# Side-chain swaps in a nanobody against an Asp23/Gls24 family protein

Target, an Asp23/Gls24 family envelope stress response protein from Allobaculum (possibly one domain of it): MSNQTSAMKVTDQYGSIVYNRSVFSAIARNVIDESKDVEVAESSKVFHADKLSWIEDGKLYISIPVRLGVNANVTDLCAALQNKIYESIEYMTDYKPESIEIQVVGFIF

Starting binder, a 118-residue nanobody: QVQLQESGGGLVQAGGSLRLSCAASGTINEFNIMGWYRQAPGKEREFVATITVFGRAHYADSVKGRFTISRDNAKNTVYLQMNSLKPEDTAVYYCAVLNVASREPKYWGQGTQVTVSS

A model of the two together, with the target as the first chain:
């Protein structure tokens, strides 16, 4: 049994709306899709769509496997991706991720 | 491509109210951000407000408390309720769809004139 809670709950006239952790994964993937020199590594053995984000003790964690452009500065690109994902999730939902991990699993030639 | 069609502009006296509408058509990202920008004569276009598909709104300091942005996700339509209008709010108001990551405008409407007389 998971002790995780949903990241966001919005009360309406019929009850509540709970944003599943997959919403945060989808936002992160959209950020990567807009970014140059990076792609989500969907074909990698480490890609698990249901494990790209999780909530533990009320804190949101994100981990995305990616391939980077072969000529990219790995450190700068990954730091920029982490910042963009953080800002987008906060901008979209008002939640602040506890941790954003970019797993570099390969390169785009 | 995305097409944006604005409406609701006009002439109003200071202290009055206007409601702008903008309908988006075409292929739009499911996590799109819609917003309003404005441009007064001789000035650069400036941010007014944005709203996400989740209803999270952001406002320029100059309009906080007076303007309210809202949206109808089913219609991809954004609204701007402008209350307590001031002459300095006079501008062409542009609807925009923003990039998800950069939050920079990607598509623009044609603009609608708002004129606030003293």
């Amino acid at each position: 049994m998971s002790n995780q809670t949903s990241a966001m709950k919005v009360t309406d006239q019929y009850g509540s709306i709970v944003y599943n952790r997959s919403v945060f994964s989808a936002i992160a993937r959209n950020v990567i899709d807009e970014s140059k020199d990076v792609e989500v590594a969907e074909s990698s053995k480490v890609f698990h769509a249901d494990k790209l984000s999780w909530i533990e003790d009320g804190k949101l964690y994100i981990s995305i496997p990616v391939r980077l452009g072969v000529n990219a500065n790995v450190t700068d690109l990954c730091a920029a991706l982490q910042n963009k994902i953080y800002e987008s999730i906060e901008y979209m939902t008002d939640y602040k991720p506890e941790s954003i991990e970019i797993q570099v699993v390969g390169f785009i030639f | 491509q995305v097409q944006l069609q604005e409406s609701g502009g006009g002439l109003v006296q200071a202290g009055g109210s206007l409601r702008l509408s903008c309908a988006a058509s075409g292929t739009i990202n499911e996590f799109n951000i819609m917003g309003w920008y404005r441009q007064a004569p001789g000035k650069e276009r400036e941010f007014v407000a944005t709203i996400t598909v989740f209803g999270r709104a952001h406002y320029a300091d100059s309009v906080k408390g007076r303007f309210t942005i809202s949206r109808d996700n089913a219609k991809n339509t954004v609204y701007l309720q402008m209350n307590s209008l001031k002459p300095e709010d006079t501008a062409v108001y542009y609807c925009a769809v923003l990039n998800v990551a950069s939050r920079e405008p990607k598509y623009w409407g044609q603009g609608t004139q708002v004129t606030v007389s003293s």

The site was mostly helical, taking in target residues between V23 and E34 and between A80 and T93, plus strand residue Y19 and loop residues S35 and D94. The binder's CDR1 lay against target A26, I27, N30, Y91 and M92. CDR2 reached target Y19, V23 and Y91 through D94, and CDR3 met target V31, E34, E87 and Y91.

All structures and binding effects here were predicted by computation, not measured. Numbering runs sequentially along each chain, with no antibody scheme. Each mutant was built from and compared with the reference, the best design up to that point.

## I33P, A57T and N99G

With I33P, A57T and N99G, predicted binding was weaker than in the reference. Binder I33 had packed against target Y91 and M92, N99 had grazed target E34, and A57 had no lasting contact. The mutant could not be placed reliably, so the cause stayed open.

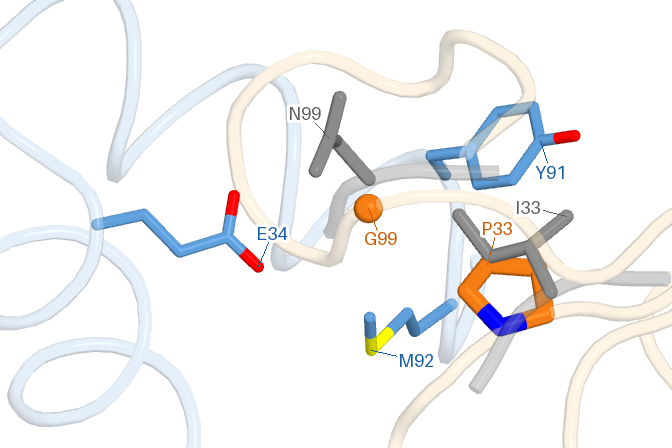
Binder swaps I33P and N99G near target E34, Y91 and M92, with old side chains gray, new ones orange and target residues blue. Dashes in these pictures mark polar contacts in a single prediction; the text counts only contacts that most of the models share.

## V100L

V100L improved predicted binding and became the reference. In CDR3, valine had offered only a backbone hydrogen bond to target E34. Leucine kept it, added one to target S88, and packed against target N30, V31, S88 and M92, while binder F31 also reached M92. The longer nonpolar side chain probably filled space between the helical stretches that valine left empty.

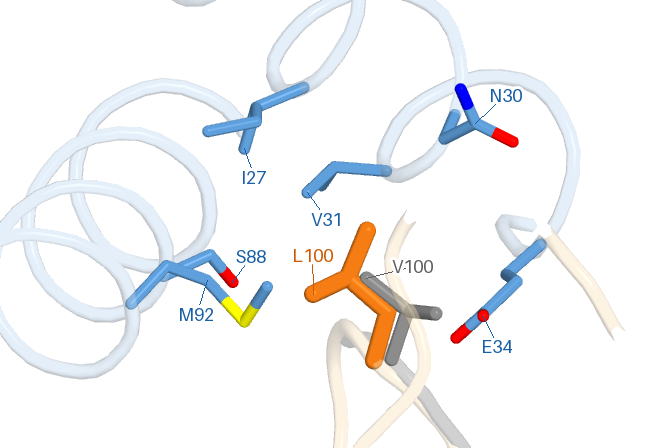
Binder swap V100L among target I27, N30, V31, E34, S88 and M92.

## T52V, H58Y and N99S

The modelled effect of T52V, H58Y and N99S was an improvement, and all three were carried forward. In CDR2, V52 gave up threonine's hydrogen bond to the target M92 backbone but still packed on Y91 and M92. Y58 kept histidine's contact with target Y91 and added a hydrogen bond to its backbone. In CDR3, S99 turned a glancing contact with target E34 into a hydrogen bond. No single swap could be credited.

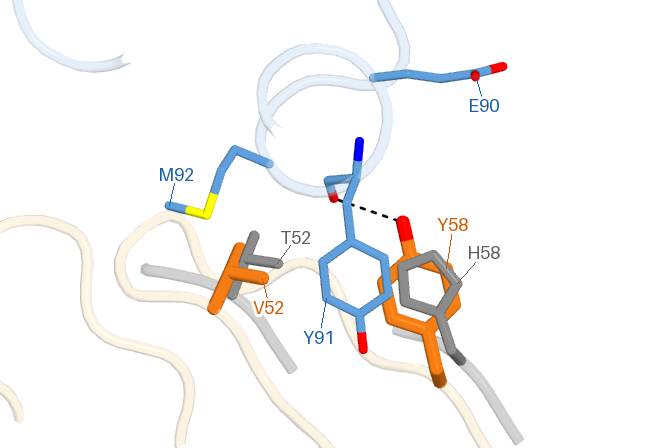
Binder swaps T52V and H58Y beside target E90, Y91 and M92.

## N29Y, R56V and S99H

For N29Y, R56V and S99H, the computed verdict was strongly unfavorable. Binder N29 had hydrogen-bonded to target N30 and E34, S99 to target E34, and R56 had formed a salt bridge with target D94. Valine cannot supply that charge, but no trustworthy model of the complex emerged to show which change mattered.

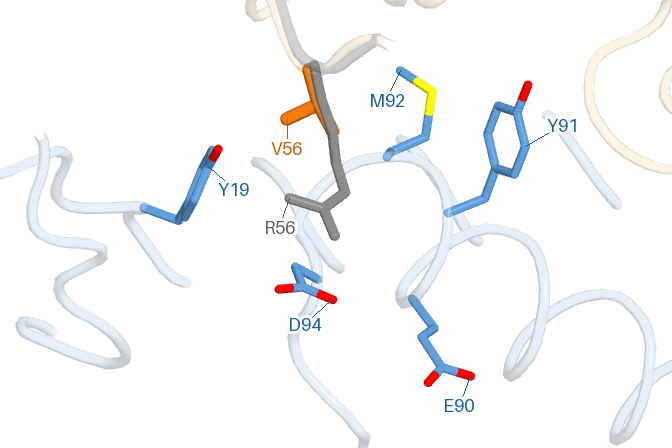
Binder swap R56V with target Y19, E90, Y91, M92 and D94.

## Y58M and R103W

Carrying Y58M and R103W, the binder was predicted to fall far short of the reference. M58 still touched target Y91 but lost the bond to its backbone. In CDR3, W103 lay against target K84, E87, S88 and Y91, without arginine's salt bridge to E87 or hydrogen bond to S88. Binder S99, L100 and A101 also lost contacts, suggesting that the bulky ring may have displaced the loop.

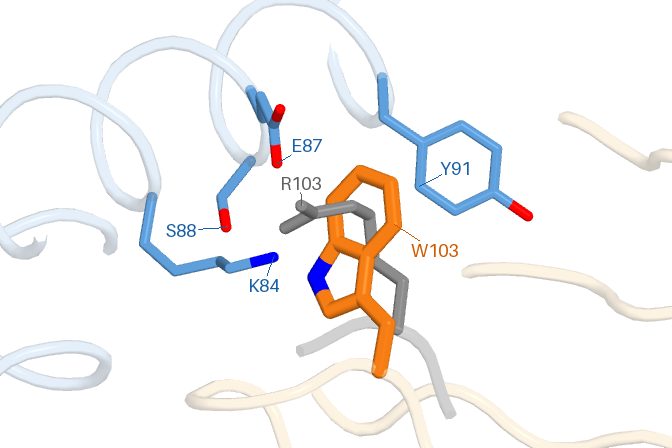
Binder swap R103W against target K84, E87, S88 and Y91.

## V53N and L100D

In the V53N and L100D mutant, expected binding was far weaker, and the binder's position was uncertain. Binder V53 had only brushed target M92, whereas L100 had nestled against target V31 and M92. A carboxylate there, close to target E34, would plausibly be costly, though it was not tested alone.

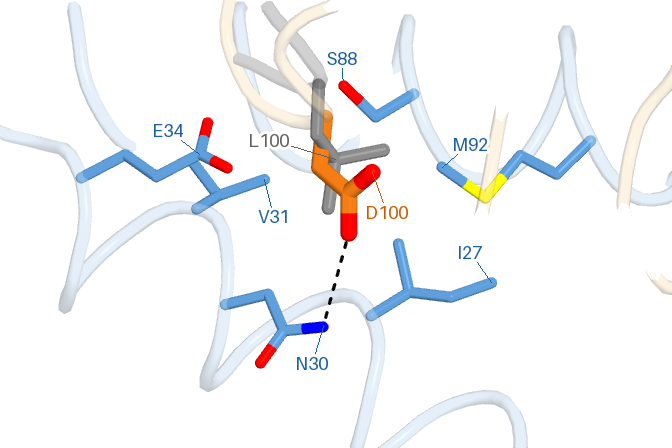
Binder swap L100D among target I27, N30, V31, E34, S88 and M92.

## V52N, Y58H and L100V

V52N, Y58H and L100V brought a large decline in predicted binding. N52 hydrogen-bonded to the target M92 backbone but no longer packed on Y91, and H58 lacked the bond to the Y91 backbone. V100 kept its backbone bonds but packed only on target N30, and binder F54 lost target T93. The added polar bond apparently did not offset these losses.

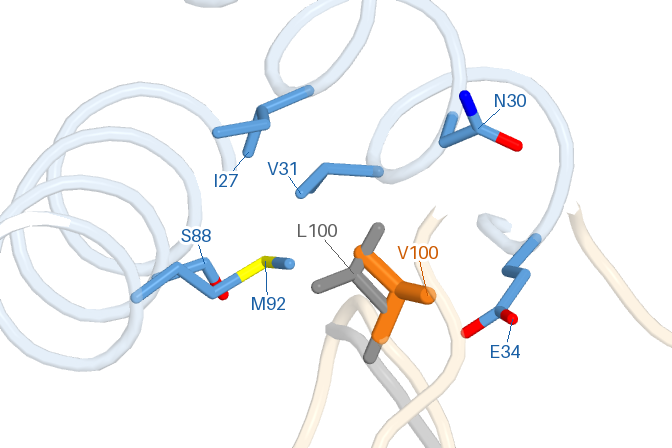
Binder swap L100V with target I27, N30, V31, E34, S88 and M92.

## F31V and F54A

The modelled effect of F31V and F54A was a steep reduction in binding. The CDR1 ring at binder position 31 had covered target A26, I27, N30 and M92, but valine reached only I27. The CDR2 ring at 54 had covered target Y19, V23, M92 and T93, but alanine merely grazed Y19. A new salt bridge from binder K106 to target E34 did not seem to repay the uncovered nonpolar surface.

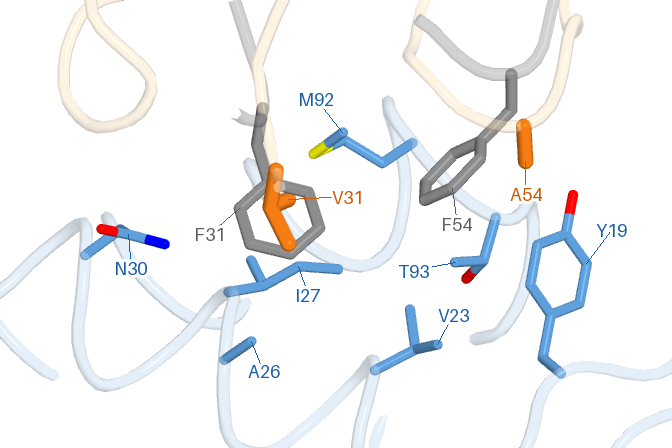
Binder swaps F31V and F54A over target Y19, V23, A26, I27, N30, M92 and T93.

## F54M and R103Y

F54M with R103Y was computed to be strongly unfavorable. The swaps replaced the binder's ring near target Y19 and V23 with a flexible chain, and its charged partner for target E87 with a neutral ring. Without a dependable bound model, the contacts offered no explanation.

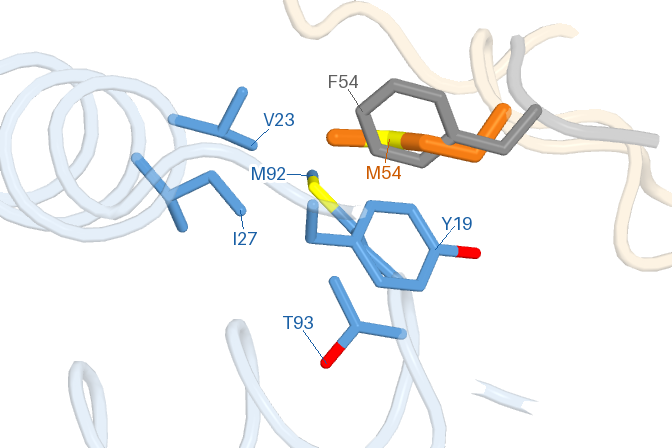
Binder swap F54M near target Y19, V23, I27, M92 and T93.

## V52P

With V52P, the binder was predicted to roughly match the reference, which kept valine. Proline packed against target Y91 and M92 as valine had, suggesting that a compact side chain touching both was sufficient.

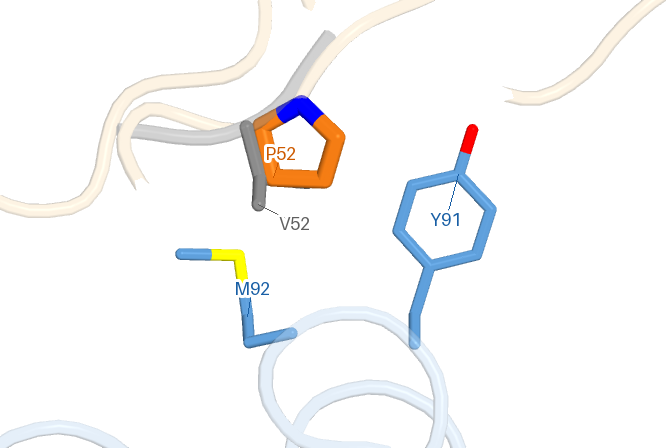
Binder swap V52P beside target Y91 and M92.

## S99D

In the S99D mutant, predicted binding was weaker. Serine's hydrogen bond to target E34 gave way to a negative charge beside that glutamate, so repulsion was the likely cause. Nearby, binder R103 stopped packing on target E87, while binder A101 picked up target K84.

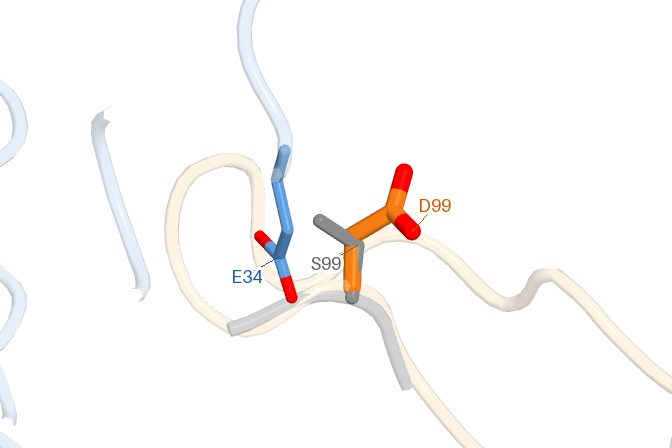
Binder swap S99D next to target E34.

## V52A

V52A caused a large decline in modelled binding. Alanine still touched target M92 but no longer reached Y91, and binder A101 lost target V31. Since valine and proline both contacted Y91, a lone methyl group was probably too small for this spot.

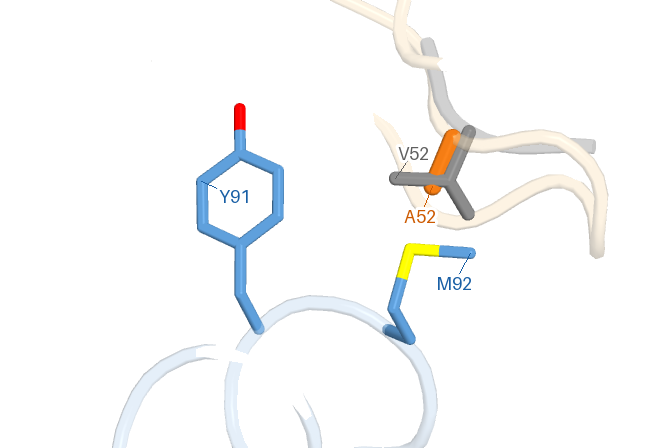
Binder swap V52A beside target Y91 and M92.

## F31Q and L100A

The effect of F31Q and L100A on predicted binding was a sharp drop. Binder Q31 made no persistent contact, and A100 kept only its backbone bonds to target E34 and S88. Binder N29 lost its bond to target N30, and binder I33 left target M92. The salt bridge from binder K106 to target E34 reappeared, again seemingly a poor substitute for nonpolar packing.

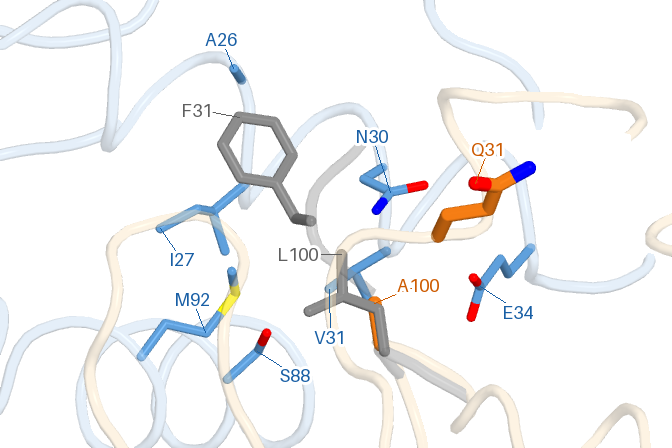
Binder swaps L100A and F31Q with target A26, I27, N30, V31, E34, S88 and M92.

## N29E, F54W and Y58K

For N29E, F54W and Y58K, the computed verdict was unfavorable. Binder E29 replaced hydrogen bonds to target N30 and E34 with a like charge near E34. W54 kept phenylalanine's contacts and hydrogen-bonded to target Y19, while K58 traded the bond to the target Y91 backbone for a salt bridge with D94. Binder F31 and V52 both lost packing, which together with repulsion may have outweighed the new bonds.

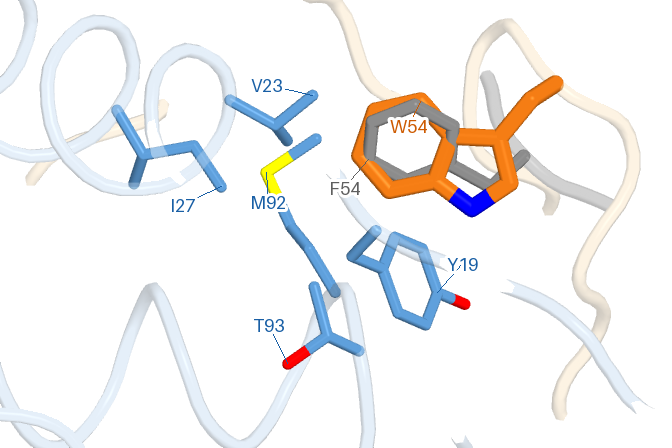
Binder swap F54W near target Y19, V23, I27, M92 and T93.

## F54W and R103Y

With F54W and R103Y, the binder was expected to fall well below the reference, and no convincing bound arrangement was found. Tryptophan at binder position 54 had been accommodated in the previous mutant, whereas both mutants with Y103 lacked a reliable model. That cast suspicion on the tyrosine without isolating it.

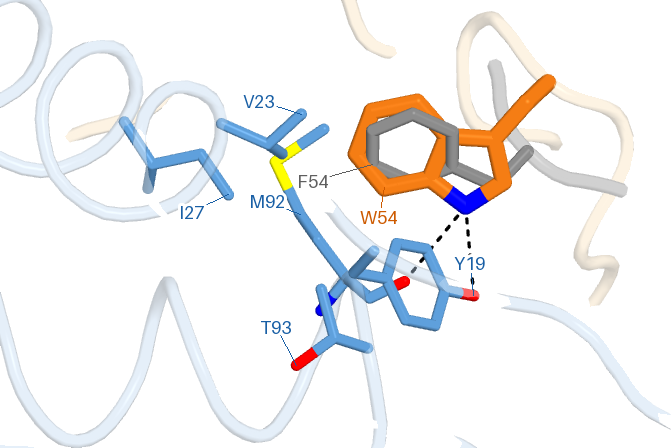
Binder swap F54W, from the pairing with R103Y, near target Y19, V23, I27, M92 and T93.

## E30D and R56W

In the E30D and R56W mutant, modelled binding was weaker. Binder E30 had only skimmed target A26 and N30, and the shorter aspartate made no stable contact. W56 lay against target T93 and D94 but could not form arginine's salt bridge with D94, probably the greater loss.

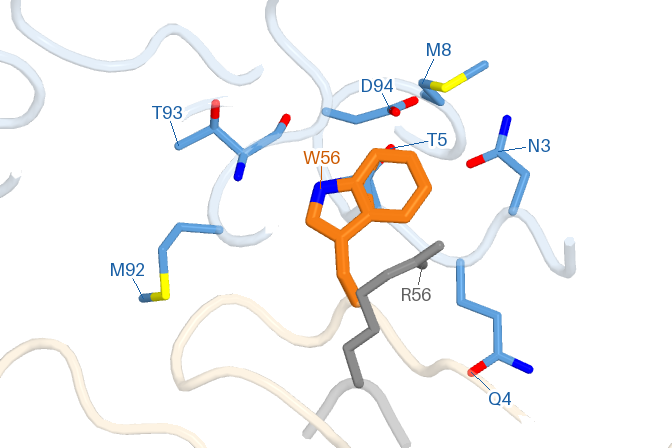
Binder swap R56W with target M92, T93 and D94, plus N3, Q4, T5 and M8.

## A101Y and R103L

A101Y and R103L improved predicted binding, and the pair entered the reference. Y101 lost alanine's backbone bond to target E34 but extended its packing from target V31 and E34 to S35 and K84. L103 gave up the salt bridge to target E87 and the bond to S88, yet still packed on E87 and Y91. Broader packing may have paid for the lost polar bonds, though neither swap was tried alone.

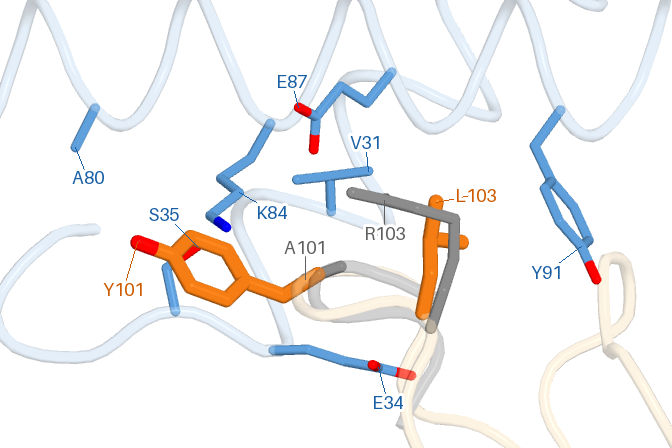
Binder swaps A101Y and R103L among target V31, E34, S35, A80, K84, E87 and Y91.

## F31Y and Y58W

The computed effect of F31Y and Y58W was reduced binding. Binder Y31 stayed on target A26 and I27 but lost M92, perhaps because its hydroxyl suited that nonpolar patch poorly. W58 still packed on target Y91 but lost the hydrogen bond to its backbone, although binder R56 gained one there.

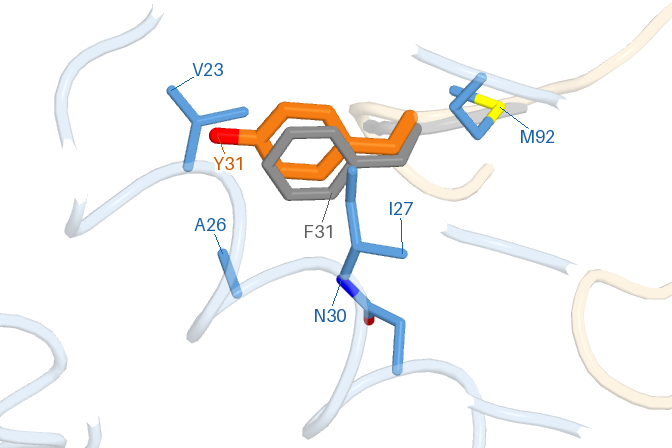
Binder swap F31Y near target V23, A26, I27, N30 and M92.

## What the predictions favored at this target

The best design carried T52V, H58Y, N99S, V100L, A101Y and R103L. It was predicted to bind far better than the start, with a confidently modelled interface.

Final binder: QVQLQESGGGLVQAGGSLRLSCAASGTINEFNIMGWYRQAPGKEREFVATIVVFGRAYYADSVKGRFTISRDNAKNTVYLQMNSLKPEDTAVYYCAVLSLYSLEPKYWGQGTQVTVSS

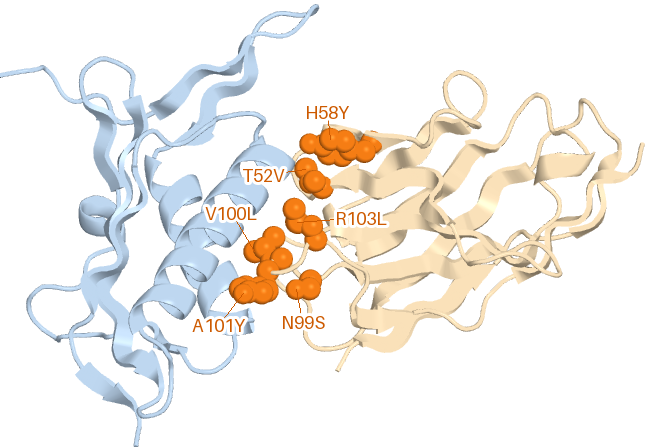
The whole final complex, with the target pale blue, the binder pale orange and side chains that differ from the start as orange spheres.

The predictions favored nonpolar cover around target Y91 and M92 and the neighboring V23, A26 and I27. That came from binder F31, I33 and F54, with valine or proline at 52. In CDR3, leucine beat valine at 100, although its side-chain packing in the final model was limited to target N30. Binder Y101 covered target V31, E34, S35 and K84, paired with L103 against target E87 and Y91.

The favored polar contacts ran from binder N29 to target N30, S99 to E34, R56 to D94, and T50 and Y58 to Y91, along with the L100 backbone to target E34 and S88. The salt bridge to target E87 was dispensable, at least alongside Y101.

The clearest things to avoid were alanine at binder position 52 and aspartate at 99. On weaker evidence from combined swaps, the predictions also disfavored acids at 29 or 100 near target E34, smaller or more polar side chains at 31 and 100, loss of the ring at 54, aromatic residues at 103, and replacement of R56 or Y58.